Target, a putative Se/S carrier protein-like domain-containing protein from Oscillospiraceae: MSGQYIIVSSITYAYKGKEILERKGIRASVERAPTEISECGCHYAIRIGNASLDRAIRILDHAHIKIISVGGGNYGIS

Starting antibody Fv: VH: QVQLQQSGAELMKPGASVKISCKATGYTFTRYIMEWVKQRPGHGLEWIGEISLFTGNINYNEKFKGKATFTADTSSNTAYMQLSSLTSEDSAVYYCARTPLIGYVPMDYWGQGTSVTVSS VL: DIKMTQSPSSMYASLGERVTITCKASQDIDNWLSWFQQKPGKSPKTLIYRADELQDGVPSRFSGSGSGQDYSLTISSLEYEDMGIYYCLQDDKLPYTFGSGTKLEIK

The predicted pose of the binder on its target:
Amino acid sequence: MSGQYIIVSSITYAYKGKEILERKGIRASVERAPTEISECGCHYAIRIGNASLDRAIRILDHAHIKIISVGGGNYGIS
Amino acid sequence: QVQLQQSGAELMKPGASVKISCKATGYTFTRYIMEWVKQRPGHGLEWIGEISLFTGNINYNEKFKGKATFTADTSSNTAYMQLSSLTSEDSAVYYCARTPLIGYVPMDYWGQGTSVTVSS
Amino acid sequence: DIKMTQSPSSMYASLGERVTITCKASQDIDNWLSWFQQKPGKSPKTLIYRADELQDGVPSRFSGSGSGQDYSLTISSLEYEDMGIYYCLQDDKLPYTFGSGTKLEIK
Repeated sequence: MSGQYIIVSSITYAYKGKEILERKGIRASVERAPTEISECGCHYAIRIGNASLDRAIRILDHAHIKIISVGGGNYGIS
Repeated sequence: QVQLQQSGAELMKPGASVKISCKATGYTFTRYIMEWVKQRPGHGLEWIGEISLFTGNINYNEKFKGKATFTADTSSNTAYMQLSSLTSEDSAVYYCARTPLIGYVPMDYWGQGTSVTVSS
Repeated sequence: DIKMTQSPSSMYASLGERVTITCKASQDIDNWLSWFQQKPGKSPKTLIYRADELQDGVPSRFSGSGSGQDYSLTISSLEYEDMGIYYCLQDDKLPYTFGSGTKLEIK
């Protein structure tokens, strides 16, 4: 159940990122970034499976989607 | 400045194992992927696989599964590749090369190479 | 596995000449294409990534182009220090695969 996530600066970039990843065969979902990661509450998380994290980072970077930070599933369920 | 310092040349007998080290300095080791590449004379470059020092994930080229094993020691900033059950086909120069996760440039720095020679 | 067909396998060219090396992928690799240079006795060095982006410190006479399955490396005016072997690499699909190389010699 543990997921990995990639933090981006806007909902637009989050949904663009999700769309690009899914075209490359990586399942992804968008959620609001946890307050612990984004103090302003304005960042968004793209959640990805553990095995896909490295590839997802490369794909988003290749598409010029700016990555704020990357985190693990310990922030998990809620 | 970035450096990838590989262990020295190895002369090995068939059936033995060898472990090649790649010591990294000058950058944050755990933010990179370490690639391993084989070069035989007249055969060009061949990707063996990679280990992410960020996630710990490993991808082997299927051709080298069972032949190559990747490990790393983050306390010493050193990546390792072990080659098992050596044959003459394993005689080559082996490179480590790093790839950043963010700001992706594949294999942006390479080690100096480690020559492995397998004799009969 | 994606096969990378590199042409020519070797060539001679004169100083100041425009040199073009090509690389054809067996399927669309979506600009996941890099070019490397290996000078005699040295490790490979990245020249170009994302098909056309020049790595820092690489002379501007090098350029990359292409898309889909067909990619090219161009040296606009050949210099003596450009002698060596050039490789393309795709990293779109596992396993990552290199082209067979192009040996560039100066005559």

The site was mostly helical, centred on target residues L53 to H62, with K24 alongside and the strand residues I67 and V70 nearby. It mixed charges (D54, R55, R58, D61) with hydrophobic side chains (L53, I57, I59). Binder residues below carry HC or LC for heavy or light chain, numbered sequentially along each, and all other residues belong to the target. The structures and outcomes all came from computer prediction, and none was confirmed by experiment.

The first mutant was LC R50V, in CDR-L2. The arginine had formed a salt bridge and a backbone hydrogen bond with target D61 while resting against H62 and H64. The mutant scored level with the starting design, which was retained. Valine kept only the H62 contact, and the pose shifted, bringing HC F54 onto target I57 and HC I102 onto D61. Either the salt bridge was worth little or the rearrangement compensated for it.

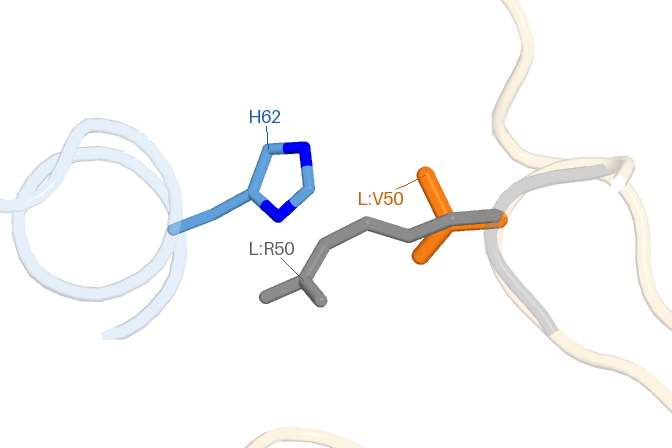
LC R50V beside target H62, with the old binder overlaid on the new pose and the old side chain gray, the new one orange and target residues blue. In every panel, a dashed line is a polar contact in that particular model; the discussion ignores those that don't recur across predictions.

HC I33D changed a CDR-H1 isoleucine that only grazed target R58. It was predicted to diminish binding and was dropped. The aspartate gained a salt bridge with R58 but also sat close to target D54, which lost contacts with HC T55 and HC N57. Repulsion between the two acids probably outweighed the new ion pair.

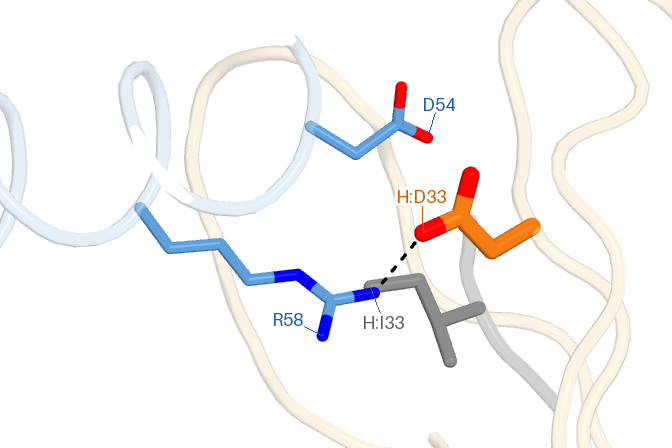
HC I33D with target D54 and R58.

Next came HC S52D/LC N31S. The serine had hydrogen-bonded to target D54, and the asparagine had made a backbone hydrogen bond with H62. This mutant scored far below the starting design, and the complex could not be modelled reliably. A carboxylate facing D54 was the likelier culprit, although the two mutations were not separated.

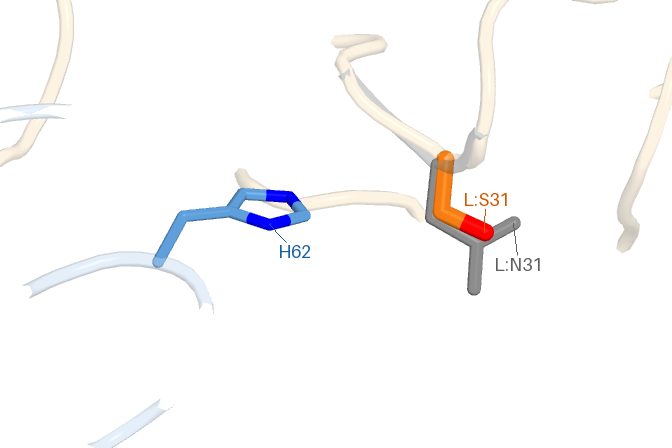
LC N31S near target H62, with the mutant superimposed on the earlier pose.

LC D91P/Y96P put two prolines into CDR-L3, where LC D91 had made a backbone hydrogen bond with target R55 and LC Y96 had hydrogen-bonded to R58. Predicted binding was essentially unchanged, so the starting design stayed. Neither proline held a steady contact, and LC R50 lost its salt bridge to D61. Those polar interactions appeared dispensable in this setting.

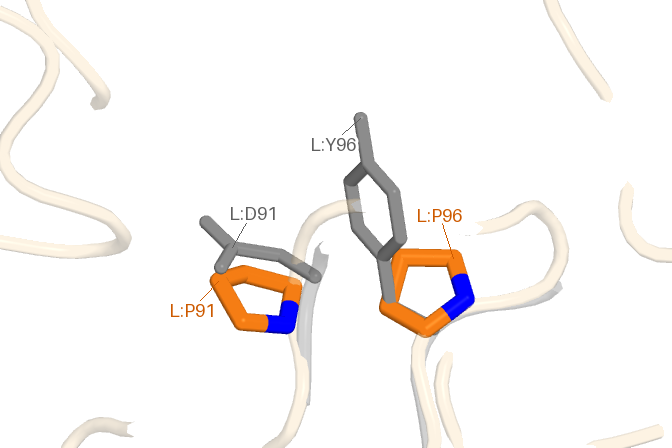
LC D91P/Y96P, with the old binder overlaid on the new pose and no target residue near enough to draw.

HC P106A replaced a CDR-H3 proline that had no consistent contact with the target. It was predicted to boost binding and became the best design so far. The alanine itself only brushed R58, but HC T99 now packed against R58, and HC I102 against I57 and D61. The benefit was probably indirect: proline restricts the backbone, and removing it may have let the loop settle more closely onto the helix.

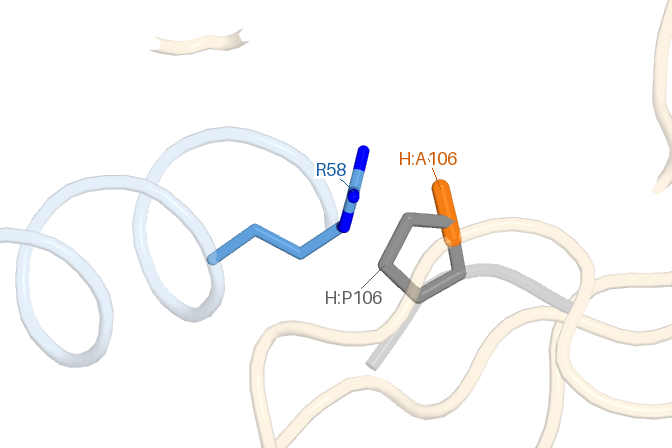
HC P106A next to target R58.

With HC P106A carried forward, LC W32F changed a CDR-L1 tryptophan that had spanned target R55, R58, I59 and H62. The mutant was inferior by the score and was set aside. Phenylalanine still reached I59 and H62 but neither arginine, and LC D92 lost its salt bridge to R55. Tryptophan's larger ring system, well suited to lying against arginine side chains, seemed necessary to cover this patch.

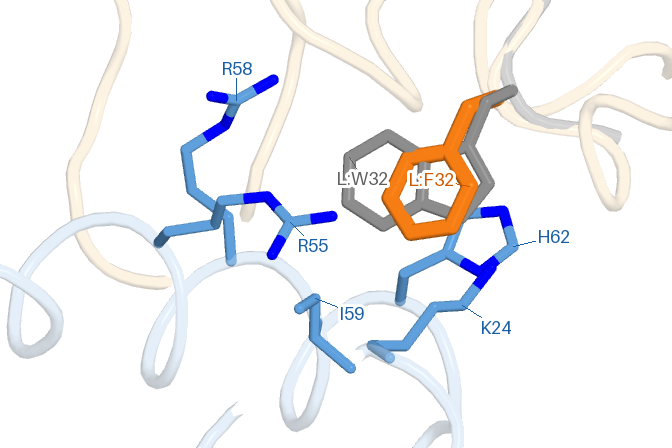
LC W32F among target K24, R55, R58, I59 and H62.

LC E53D shortened an acidic CDR-L2 residue that had no stable target contact. It scored on a par with the best design so far and was not adopted. The aspartate made no steady contact either, as one might expect for a conservative change outside the interface. Some contacts elsewhere dropped out, including that of LC W32 with R55, at no apparent cost.

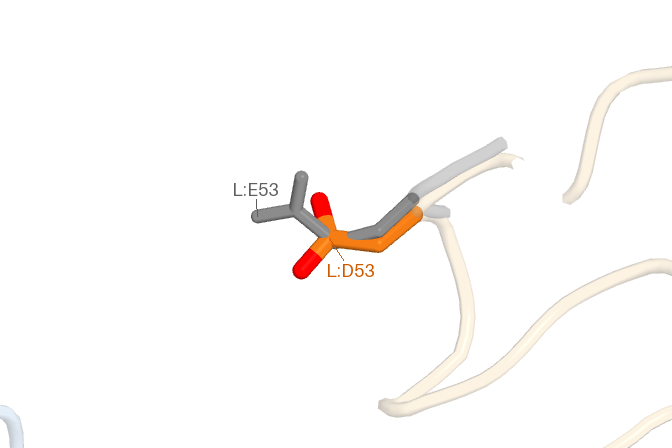
LC E53D, with no target residue close enough to be shown.

In HC G103N/LC Y96D, the glycine had made a backbone hydrogen bond with target D61, and the tyrosine had lightly touched R55 and R58. The pair was predicted to diminish binding sharply. HC N103 kept the hydrogen bond and LC D96 found no steady partner, while HC T99 came off R58 and HC I102 came off I57 and I77. Since LC Y96 had already been replaced without penalty, I would suspect that a side chain at HC 103 disturbed the loop, though the new acid could also have contributed.

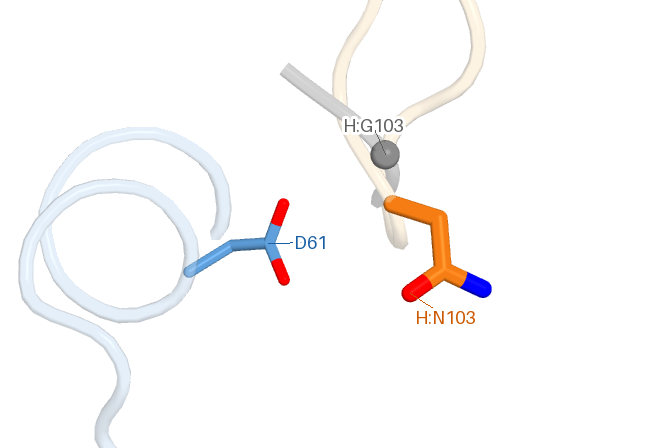
HC G103N beside target D61.

HC T55F/LC K93R involved a threonine that packed against target L53 and D54 and hydrogen-bonded to the latter, plus a lysine lying near the similarly charged K24. The result was far inferior by the score, with no dependable binding pose. Arginine preserved the lysine's charge, whereas phenylalanine removed a hydroxyl and added bulk against the helix, making HC T55F the more plausible cause.

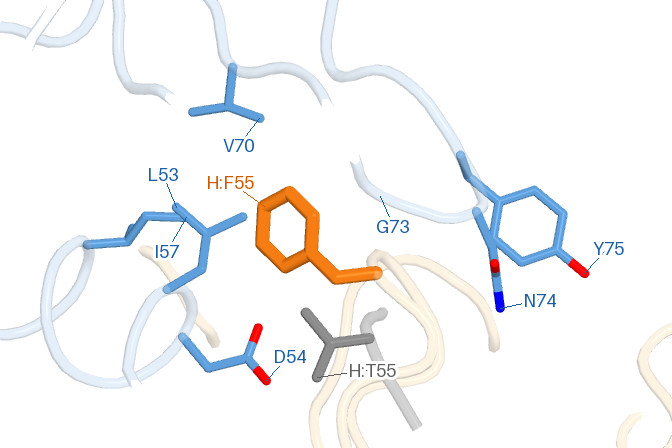
HC T55F with target L53, D54, I57, V70, G73, N74 and Y75.

HC I102N/LC R50Y followed. The isoleucine had nestled against target I57, D61, I67 and I77, and the arginine had contacted H62 and H64, with a hydrogen bond to the latter. The mutant scored far below the best design so far and gave no trustworthy pose. A polar amide would suit that cluster of isoleucines poorly. LC R50 had tolerated valine, but a bulky tyrosine there could not be ruled out as part of the problem.

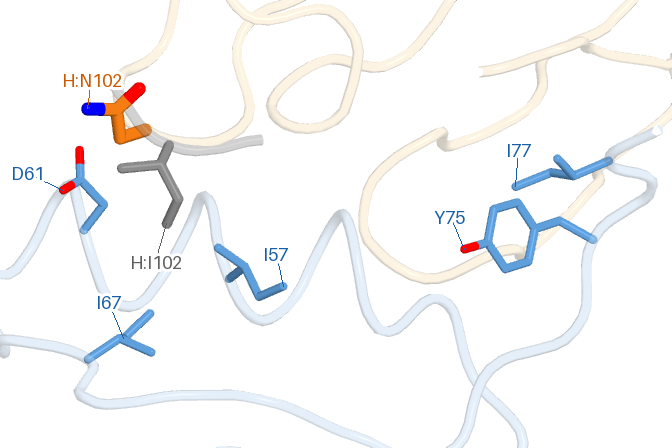
HC I102N with target I57, D61, I67, Y75 and I77.

HC I33T/S52A altered an isoleucine at the fringe of target D54 and R58, along with the serine that hydrogen-bonded to D54. Together they were predicted to diminish binding greatly. The threonine made no steady contact, and the alanine merely packed against D54. Covering a carboxylate while removing its hydrogen-bond donor was probably costly, though the loss of the isoleucine's bulk may have mattered too.

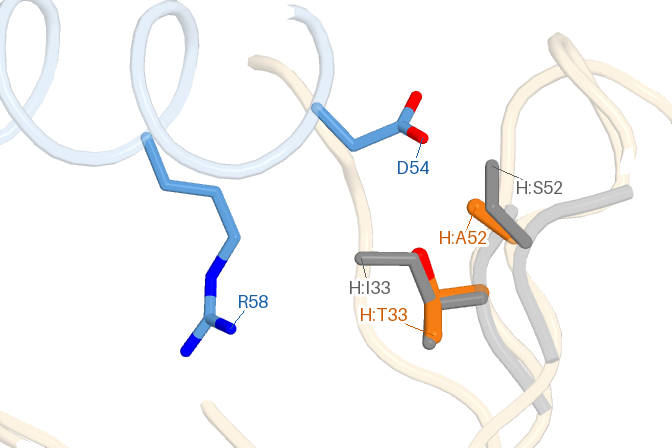
HC I33T/S52A with target D54 and R58.

HC N57Y/G103H replaced an asparagine that hydrogen-bonded to target D54 and the N50 backbone, and the glycine whose backbone bonded to D61. By the score, this mutant was markedly inferior. The tyrosine only skimmed D54. The histidine kept the backbone bond, but HC T99 left R58, and HC I102 and HC Y104 lost their packing on D61. CDR-H3 had now lost packing in both mutants with a side chain at HC 103, which suggested a preference for glycine, although neither mutation was tested alone.

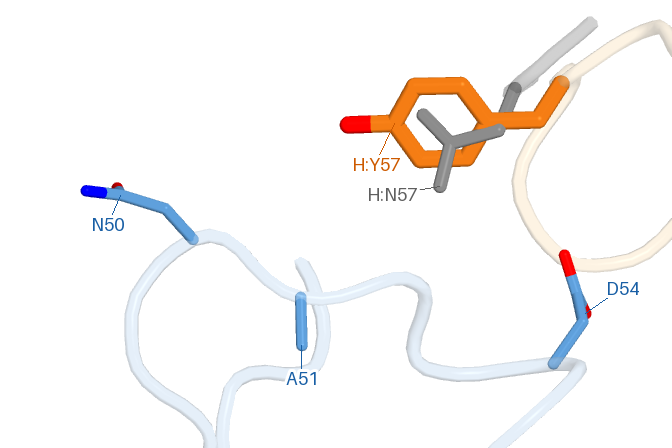
HC N57Y near target N50, A51 and D54.

HC F54E swapped out the CDR-H2 phenylalanine that lay against target I57, V70 and Y75. It scored far below the best design so far, and no credible pose emerged. As a single mutation, it tied the loss directly to this position. Glutamate presumably could not replace the ring's hydrophobic packing, and burying a charge in that patch would be expensive.

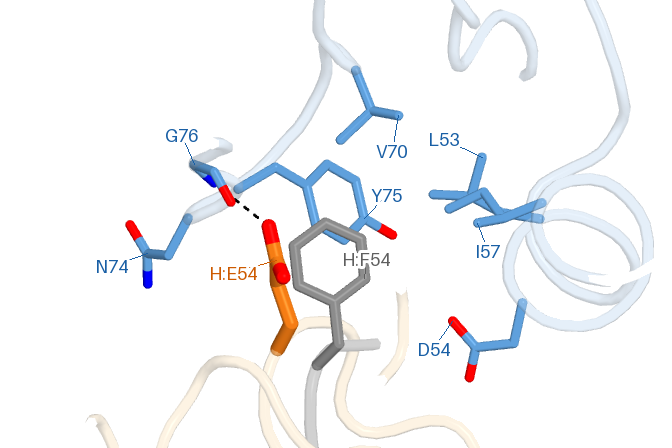
HC F54E with target L53, D54, I57, V70, N74, Y75 and G76.

HC N57V/Y104N changed the asparagine bonded to target N50 and D54, together with a CDR-H3 tyrosine that packed on D61. The mutant was superior by the score and took over as the best design so far. Valine packed against A51, while HC N104 made a backbone hydrogen bond with D61 and both packed on and hydrogen-bonded to H62. HC F54 also gained contacts with L53 and G73 and a backbone-to-backbone hydrogen bond with N74. The old asparagine's hydrogen bonds were evidently replaceable, and a closer fit of both loops may explain the gain, but the credit could not be divided between the mutations.

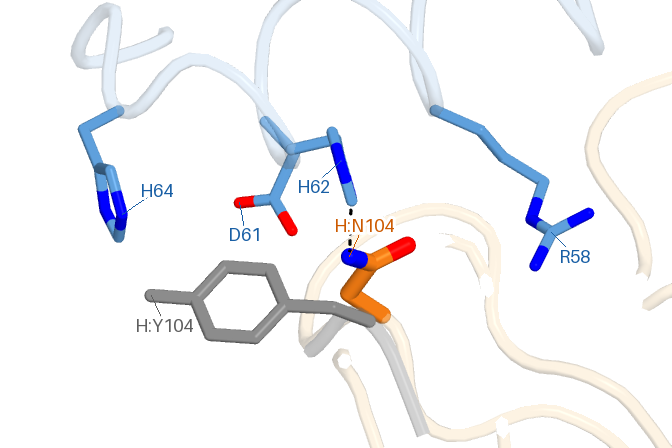
HC Y104N with target R58, D61, H62 and H64.

On that background, HC S52D/V57I changed the serine hydrogen-bonded to target D54 and the valine resting on A51. It was predicted to diminish binding severely, and the binder could not be placed with confidence. Both mutants containing HC S52D had ended this way despite different partner mutations, which pointed to repulsion from D54 more than to isoleucine's extra carbon.

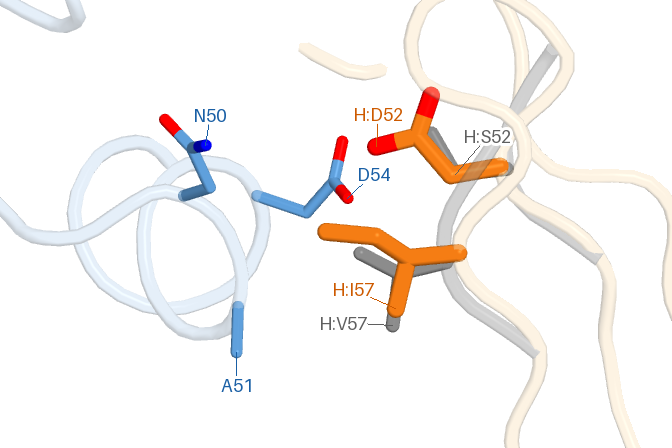
HC S52D/V57I near target N50, A51 and D54, with the mutant superimposed on the earlier pose.

In HC N104T/LC D91E, the asparagine had engaged target D61 and H62, and the aspartate had by then formed a salt bridge with R58. The mutant scored about the same as the best design so far, which stayed in place. Threonine made only slight contact with D61, while glutamate kept the salt bridge and added a backbone hydrogen bond with R55. The two changes may have offset each other, or the asparagine's H62 contacts may have counted for little.

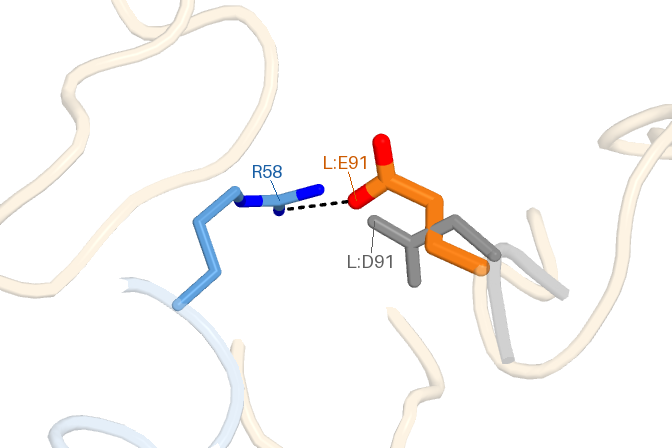
LC D91E beside target R58.

The overall best design was HC N57V/Y104N/P106A with an unchanged light chain. It scored far above the starting design, and its interface was predicted with confidence.

Final sequence: VH: QVQLQQSGAELMKPGASVKISCKATGYTFTRYIMEWVKQRPGHGLEWIGEISLFTGVINYNEKFKGKATFTADTSSNTAYMQLSSLTSEDSAVYYCARTPLIGNVAMDYWGQGTSVTVSS VL: DIKMTQSPSSMYASLGERVTITCKASQDIDNWLSWFQQKPGKSPKTLIYRADELQDGVPSRFSGSGSGQDYSLTISSLEYEDMGIYYCLQDDKLPYTFGSGTKLEIK

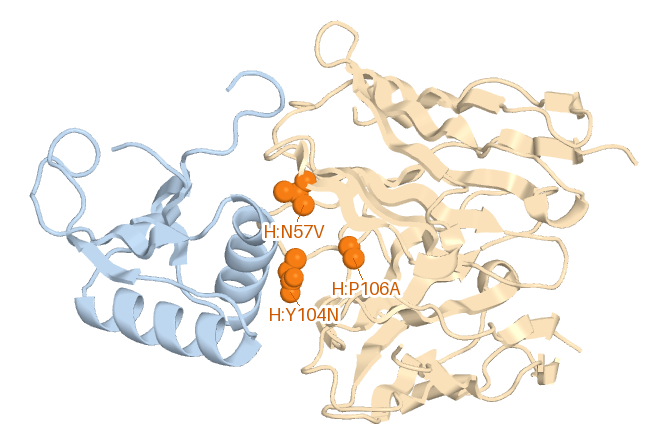
The final complex, with the target pale blue, the binder pale orange and the side chains that differ from the start as orange spheres.

For this target, the predictions favored an aromatic ring at HC 54 against L53, I57 and V70, and tryptophan at LC 32 across R58, I59 and H62. Those two positions had the clearest support from single mutations. Paired mutations also suggested a hydrophobic side chain at HC 102 for I57 and I67, small hydroxyl residues at HC 52 and HC 55 to hydrogen-bond with D54, and glycine at HC 103 beside D61. Alanine was preferred over proline at HC 106, and valine at HC 57 did well together with a small polar residue at HC 104. LC 50, LC 91 and LC 96 tolerated some substitutions despite their polar contacts.

The predictions argued against acids near target D54, even one that gained a salt bridge with R58, and against polar or charged groups in the hydrophobic patch around I57. Less certainly, they also disfavored bulky rings at HC 55 and HC 57, and any side chain at HC 103.